Side chains at the interface between a minibinder and HPr

The target is HPr, a small bacterial phosphocarrier protein involved in sugar uptake. The site is a mostly helical surface where hydrophobic side chains lie among charged and polar ones.

Target sequence: MKTQRLILQCEGGLHLRVAAKAVREAQGRRATLHVDCEGCPRANACSILELLKLGAARGTPLELTADGPDEEEALRALTEVFTGGGGI

Starting design, an 80-residue minibinder: SKNYVIVLVIFYKDGKLYEAIKLVNVKTGEVKNIATEPNDKFSDEEILDFLKQNADKYPHYFKKDITDEEILELVKKQGF

Here is the predicted structure of the unmutated complex.
Amino acid sequence: MKTQRLILQCEGGLHLRVAAKAVREAQGRRATLHVDCEGCPRANACSILELLKLGAARGTPLELTADGPDEEEALRALTEVFTGGGGI
Amino acid sequence: SKNYVIVLVIFYKDGKLYEAIKLVNVKTGEVKNIATEPNDKFSDEEILDFLKQNADKYPHYFKKDITDEEILELVKKQGF
Repeated sequence: MKTQRLILQCEGGLHLRVAAKAVREAQGRRATLHVDCEGCPRANACSILELLKLGAARGTPLELTADGPDEEEALRALTEVFTGGGGI
Repeated sequence: SKNYVIVLVIFYKDGKLYEAIKLVNVKTGEVKNIATEPNDKFSDEEILDFLKQNADKYPHYFKKDITDEEILELVKKQGF
């Protein structure tokens, strides 16, 4: 199990495009992925509605948790989603 | 891309509720499924309340047996 703390950098926060990219990365992994923020229920990164309900604004501290065979790669990929702009 | 709109689609299939993200090319009319998963955590009421609170943030559709043509029409009508 690995964790990564980051600051959400996506303009507009954790909106639908960001959630889509996060779900795509999570669904392609063997590891389970979770996203936490203060005052929110823990979100499974495979769940569209759980991610959207976090409602995290730009600048929100997030904690990512990855657990599985590919946890390091999964964590890196998901970190890129929340700190980068990457296209869909 | 100016040709693509991302849409949240919540629909029933065989009595079960699903969540999907679709990517719609408004120029060609192609609808691509980005992700689809069963909703096993939220009630219909919780989902409807969430959509009401976020109605202006993104195109969304909540209906039984939605088609790609209906998704495209929603995107064109909403102006997202």

Every structure and every effect on binding described here is a computational prediction, not a measurement.

In the starting model, the binder's strands meet target L16, R17, A20, R24, I48 and L49, while a loop and its first helix cover target L49, E50, L52 and K53. Each mutant is made from, and compared with, the baseline, meaning the best design so far.

Q: What does E37M, in the binder's third strand, do?

A: The predicted effect is strongly negative. E37 only grazes target Q27 and C46, yet with methionine the binder cannot be placed reliably. Such sparse contacts do not explain the loss.

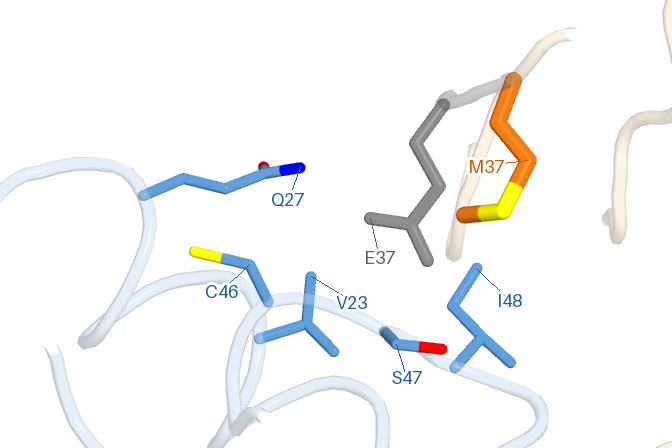
E37M overlaid on the baseline pose, with the old side chain gray, the new one orange, and target V23, Q27, C46, S47 and I48 blue. Each close-up shows one of several predicted models, with close polar atoms joined by dashes; some don't hold up in repeat predictions, and the text doesn't count them.

Q: How does E37V fare at the same position?

A: It too has a large negative predicted effect. Short, branched valine replaces the glutamate near target Q27 and C46, and the complex becomes uncertain, again for no evident reason.

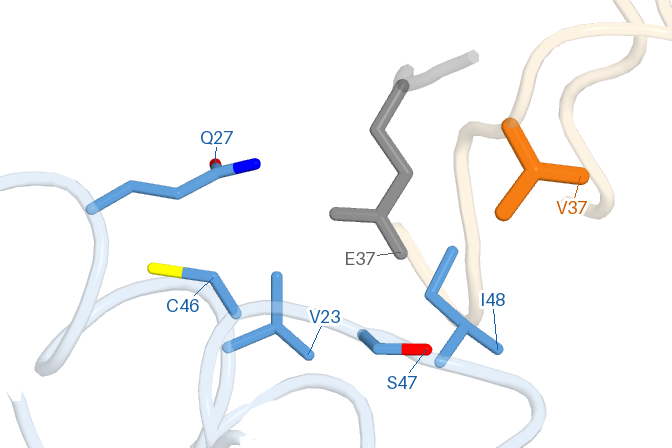
E37V overlaid on the baseline pose, near target V23, Q27, C46 and I48.

Q: What follows from I10D in the first strand?

A: The prediction is sharply negative. I10 rests against target L49, whereas aspartate leaves no dependable binding mode. Burying a charge against leucine probably costs hydration without offering a partner in return.

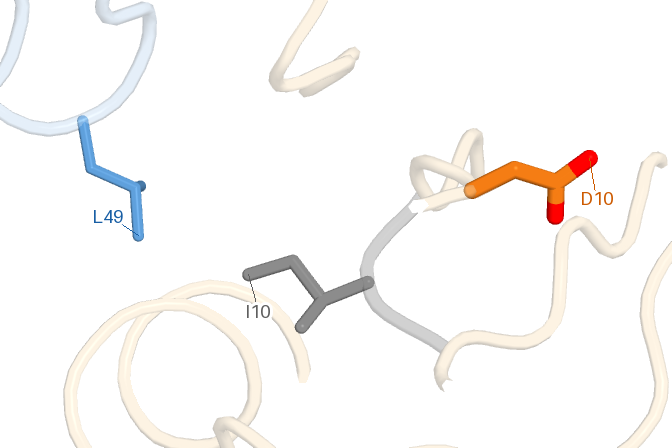
I10D overlaid on the baseline pose, beside target L49.

Q: What happens with F42L, in a binder loop?

A: A large negative effect is predicted. F42 spans target L49, E50 and K53, and with leucine the binder's placement is unresolved. Both side chains are hydrophobic, so the ring's breadth may be what matters.

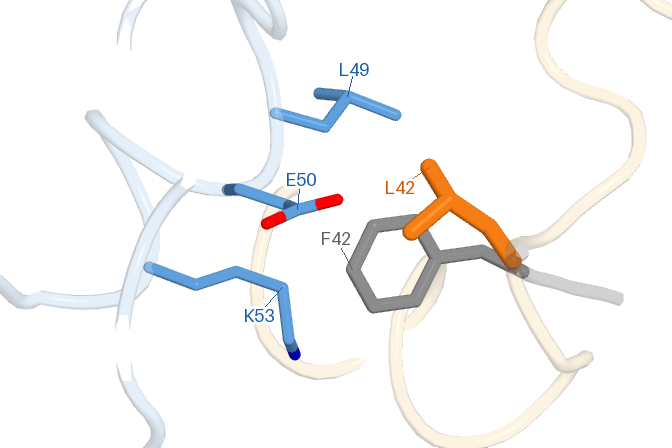
F42L overlaid on the baseline pose, with target L49, E50 and K53.

Q: How does the second strand take E19Y?

A: The predicted effect is strongly negative. E19 touches target L49 and hydrogen-bonds to its backbone, while tyrosine yields no trustworthy complex. Its rigid ring may be too bulky here.

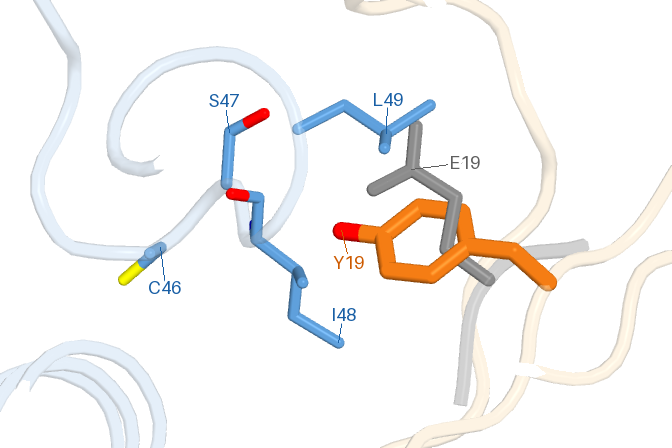
E19Y overlaid on the baseline pose, near target C46, S47, I48 and L49.

Q: What does I6D do in the first strand?

A: The predicted effect is positive, and this mutant becomes the baseline. Aspartate keeps isoleucine's contacts with target L16 and R17 and adds a salt bridge to that arginine, the likely source of the gain. Unlike at binder position 10, the acid has an opposite charge to pair with. Binder L8 also reaches target L52, and binder I21 reaches target A19.

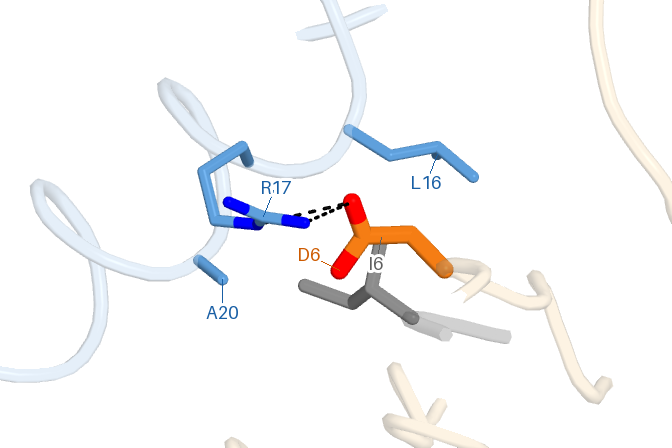
I6D with target L16, R17 and A20.

Q: With D6 in place, what comes of A20L in the binder's second strand?

A: The computed effect is large and negative. The alanine scarcely reaches target I48, and leucine leaves the docking uncertain. There may be too little room for a larger side chain.

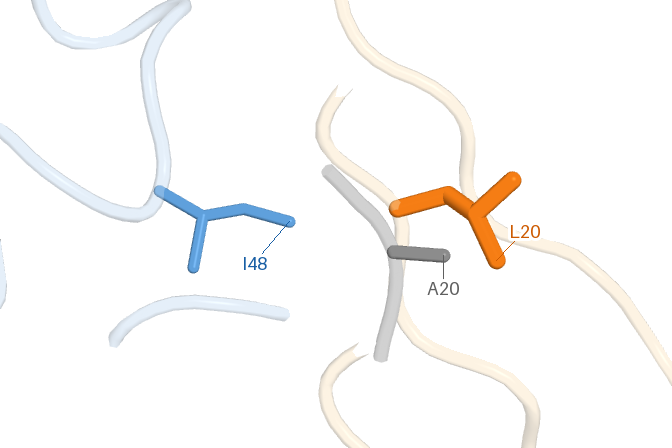
Binder A20L beside target I48.

Q: What about E37K+I47E, in the third strand and first helix?

A: Together they are predicted to be strongly negative. E37 skims target V23, Q27 and C46, and I47 leans on target L49; the mutant has no reliable placement. A charge beside that leucine could be costly, but the charge reversal at position 37 may contribute too.

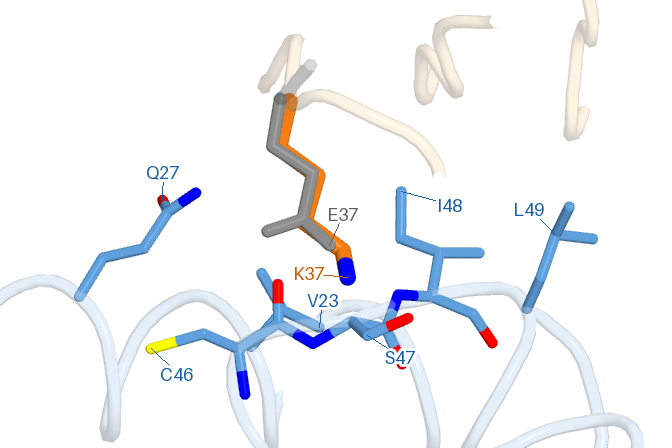
E37K overlaid on the baseline pose, near target V23, Q27, C46 and L49.

Q: How does E19I, in the second strand, compare?

A: Its predicted effect is neutral, so E19 stays. Isoleucine still contacts target I48 and L49 but loses the hydrogen bonds that glutamate makes to their backbone in this baseline. Binder I10 lets go of target L49, while binder A35, E37 and Y58 gain contact with target A20, I48 and L52, respectively. The added packing may offset the losses.

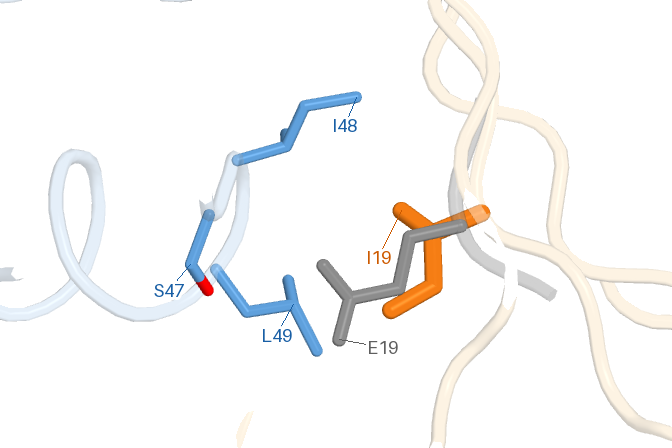
E19I with target S47, I48 and L49.

Q: What does L23E, further along that strand, change?

A: The prediction is essentially unchanged, as is the baseline. Leucine only brushes target R17, whereas glutamate forms a salt bridge with it. Binder D6 already pairs with this arginine, so another acid may have little to add.

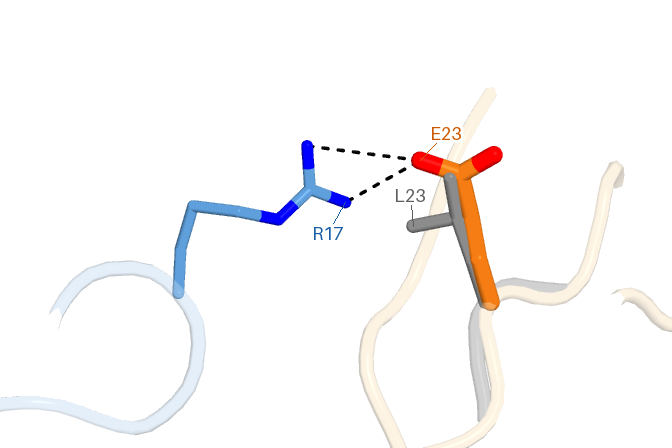
L23E beside target R17.

Q: What is the effect of V7W in the first strand?

A: It is predicted to be negative. Both valine and tryptophan make only glancing contact with target L16. Binder I10 loses target L49 while binder E37 gains target C46, suggesting that the large ring shifts the fit without adding useful surface itself.

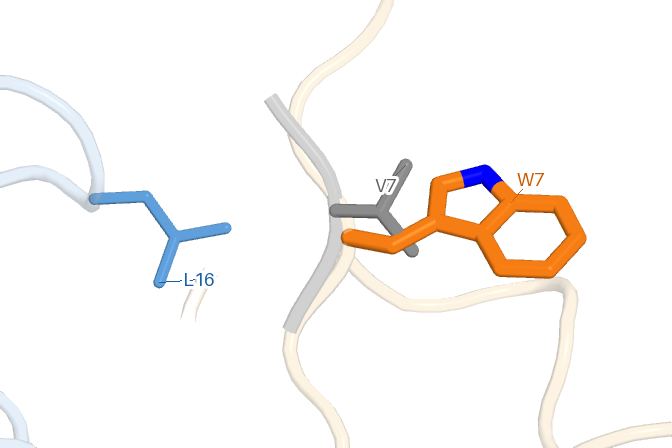
V7W beside target L16.

Q: How does L8I+E19Y, on the first and second strands, fare?

A: The predicted effect is heavily negative. L8 lies against target L16 and L52, and E19 bonds to the backbone of target I48 and L49; the mutant gives no credible arrangement. E19Y was damaging alone in the starting design and may suffice here, so the role of L8I is unknown.

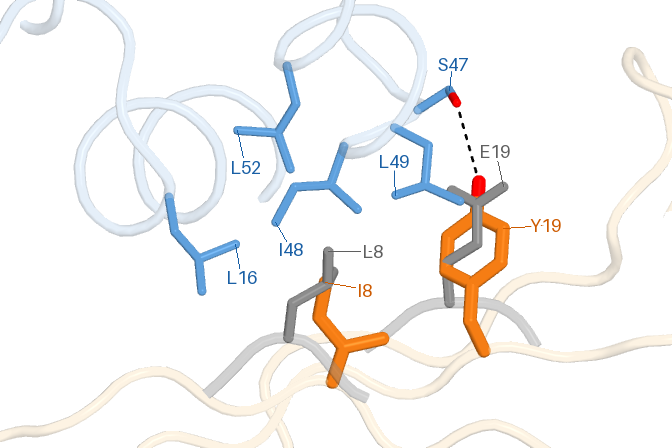
L8I+E19Y with target L16, S47, I48, L49 and L52.

Q: What does I47F+F50M do to the first helix?

A: The pair has a large negative predicted effect. I47 and F50 both press on target L49, with F50 extending to target L52 and K53, and after the changes the pose is in doubt. Relocating the aromatic ring may spoil this fit, though neither mutation is tested alone.

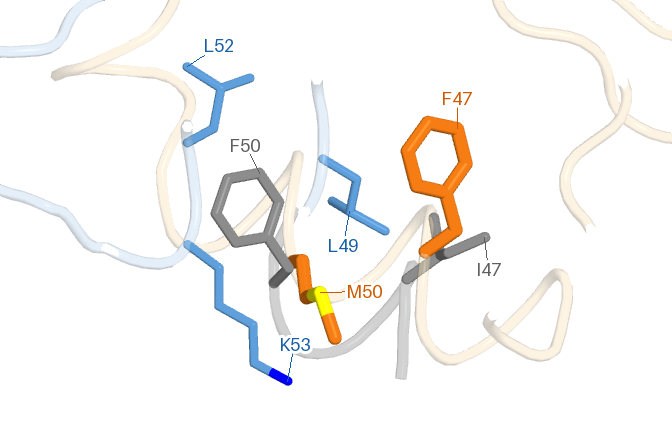
I47F+F50M with target L49, L52 and K53.

Q: And F50Y on its own?

A: The computed effect is neutral, and F50 is kept. Tyrosine holds on to target L49 and K53 but not L52, and binder E19 loses its hydrogen bond to the backbone of target I48. Keeping an aromatic ring apparently preserves enough of the packing.

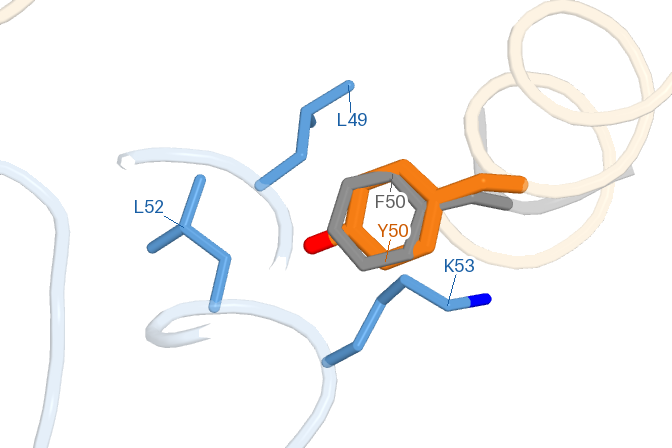
F50Y with target L49, L52 and K53.

Q: What results from A35W in the third strand?

A: A strongly negative effect is predicted. Alanine lies just within reach of target V23 and I48, and with tryptophan no convincing complex emerges. The large ring probably keeps the strand from approaching the target.

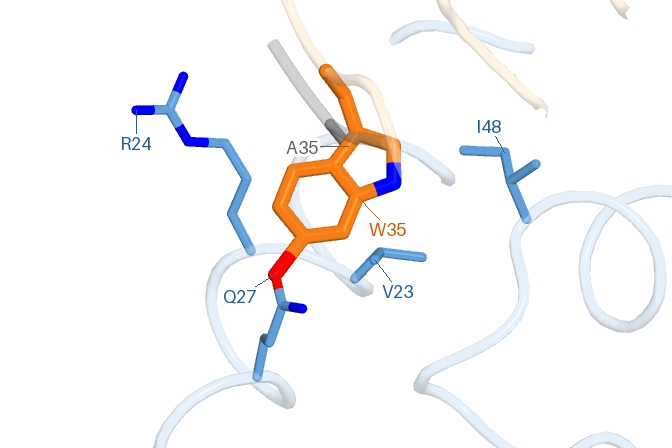
A35W with target V23, R24, Q27 and I48.

Q: What does E37V do on the present baseline?

A: The predicted effect is large and positive, making I6D+E37V the baseline. Where glutamate skimmed the surface, valine nestles against target V23, Q27 and I48, and binder A35 settles onto target A20. A compact, uncharged side chain seems to suit this partly hydrophobic patch.

The same mutation was strongly negative in the starting design, which lacks only I6D. Perhaps the D6 salt bridge steadies the binder enough for valine to be useful.

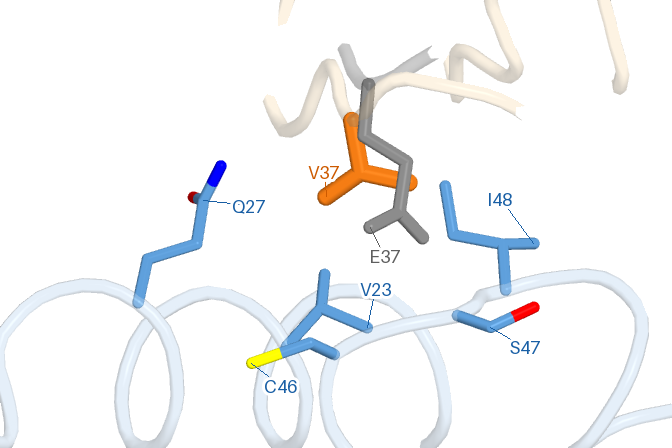
E37V with target V23, Q27, C46, S47 and I48.

Q: From there, how does V37F compare?

A: The prediction is negative. Phenylalanine trades valine's contacts with target V23, Q27 and I48 for C46 and S47. Some contacts appear elsewhere, but binder L8, I21 and I34 lose target L52, A19 and A20, respectively. The ring seems to nudge the binder into a poorer fit.

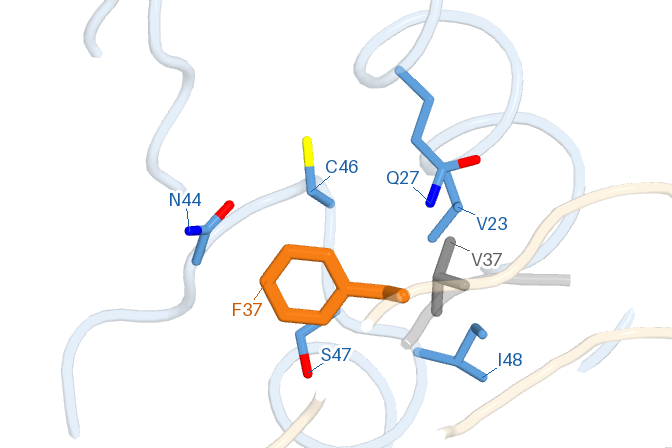
V37F with target V23, Q27, N44, C46, S47 and I48.

Q: What comes of Y4I+I34L, in the first and third strands?

A: The predicted effect is neutral, and the baseline stands. Position 4 stays at the fringe of target R17, and leucine at 34 meets target A20 as isoleucine did. Binder L23 gains contact with target R17, to no evident benefit.

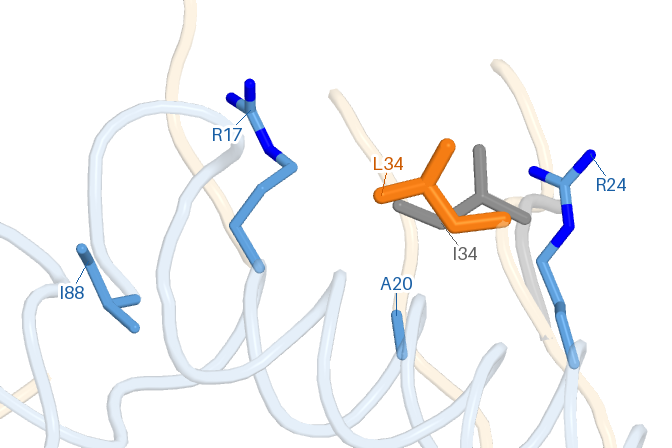
I34L with target R17, A20, R24 and I88.

Q: What does I34L+V37N, both in the third strand, do?

A: The pair has a positive predicted effect and is carried forward. L34 keeps the contact with target A20 and adds a backbone hydrogen bond with target R24. N37 gives up valine's contacts with target V23 and Q27, lies against target C46, S47 and I48, and hydrogen-bonds to the I48 backbone. Binder A35 picks up target V23.

Asparagine's small amide can satisfy a backbone group without burying a charge. That, and the neutral result of Y4I+I34L, points toward V37N, but no mutant isolates it.

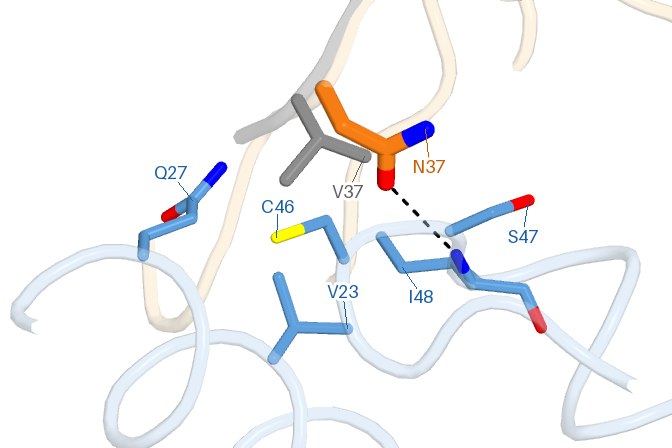
V37N with target V23, Q27, C46, S47 and I48.

The best design overall is the starting sequence with I6D+I34L+E37N. Their combined predicted effect is strongly positive, and the interface is modelled with confidence.

Final sequence: SKNYVDVLVIFYKDGKLYEAIKLVNVKTGEVKNLATNPNDKFSDEEILDFLKQNADKYPHYFKKDITDEEILELVKKQGF

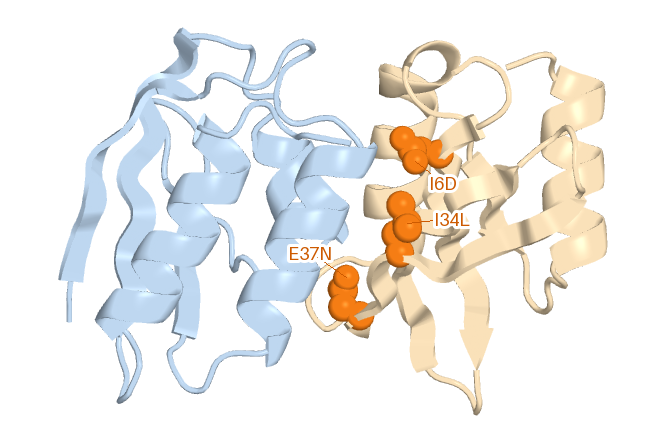
The final complex, with the target pale blue, the binder pale orange, and the side chains changed by I6D+I34L+E37N as orange spheres.

Against HPr, the predictions favor hydrophobic cover for target L16, I48, L49 and L52. Binder L8, I10, I21 and I47 supply aliphatic side chains, and F42, F50 and Y58 supply rings, with tyrosine also tolerated at 50. Around this core, they favor an acid at binder position 6 facing target R17. Binder K41 pairs with target E50, although it is never varied. Binder position 19 accepts either glutamate, which bonds to the target backbone, or isoleucine.

On the binder's third strand, the predictions favor leucine or isoleucine at 34, a small residue at 35, and a compact, uncharged one at 37 when D6 is present: valine or, better still alongside L34, asparagine. The backbone takes part too, with a hydrogen bond between binder T36 and target Q27.

They disfavor aspartate at binder position 10, leucine in place of the ring at 42, and bulkier side chains at 7, 19, 20, 35 and 37. Another acid aimed at target R17 brings no predicted gain. These preferences can depend on the rest of the binder, as the opposite outcomes of E37V show.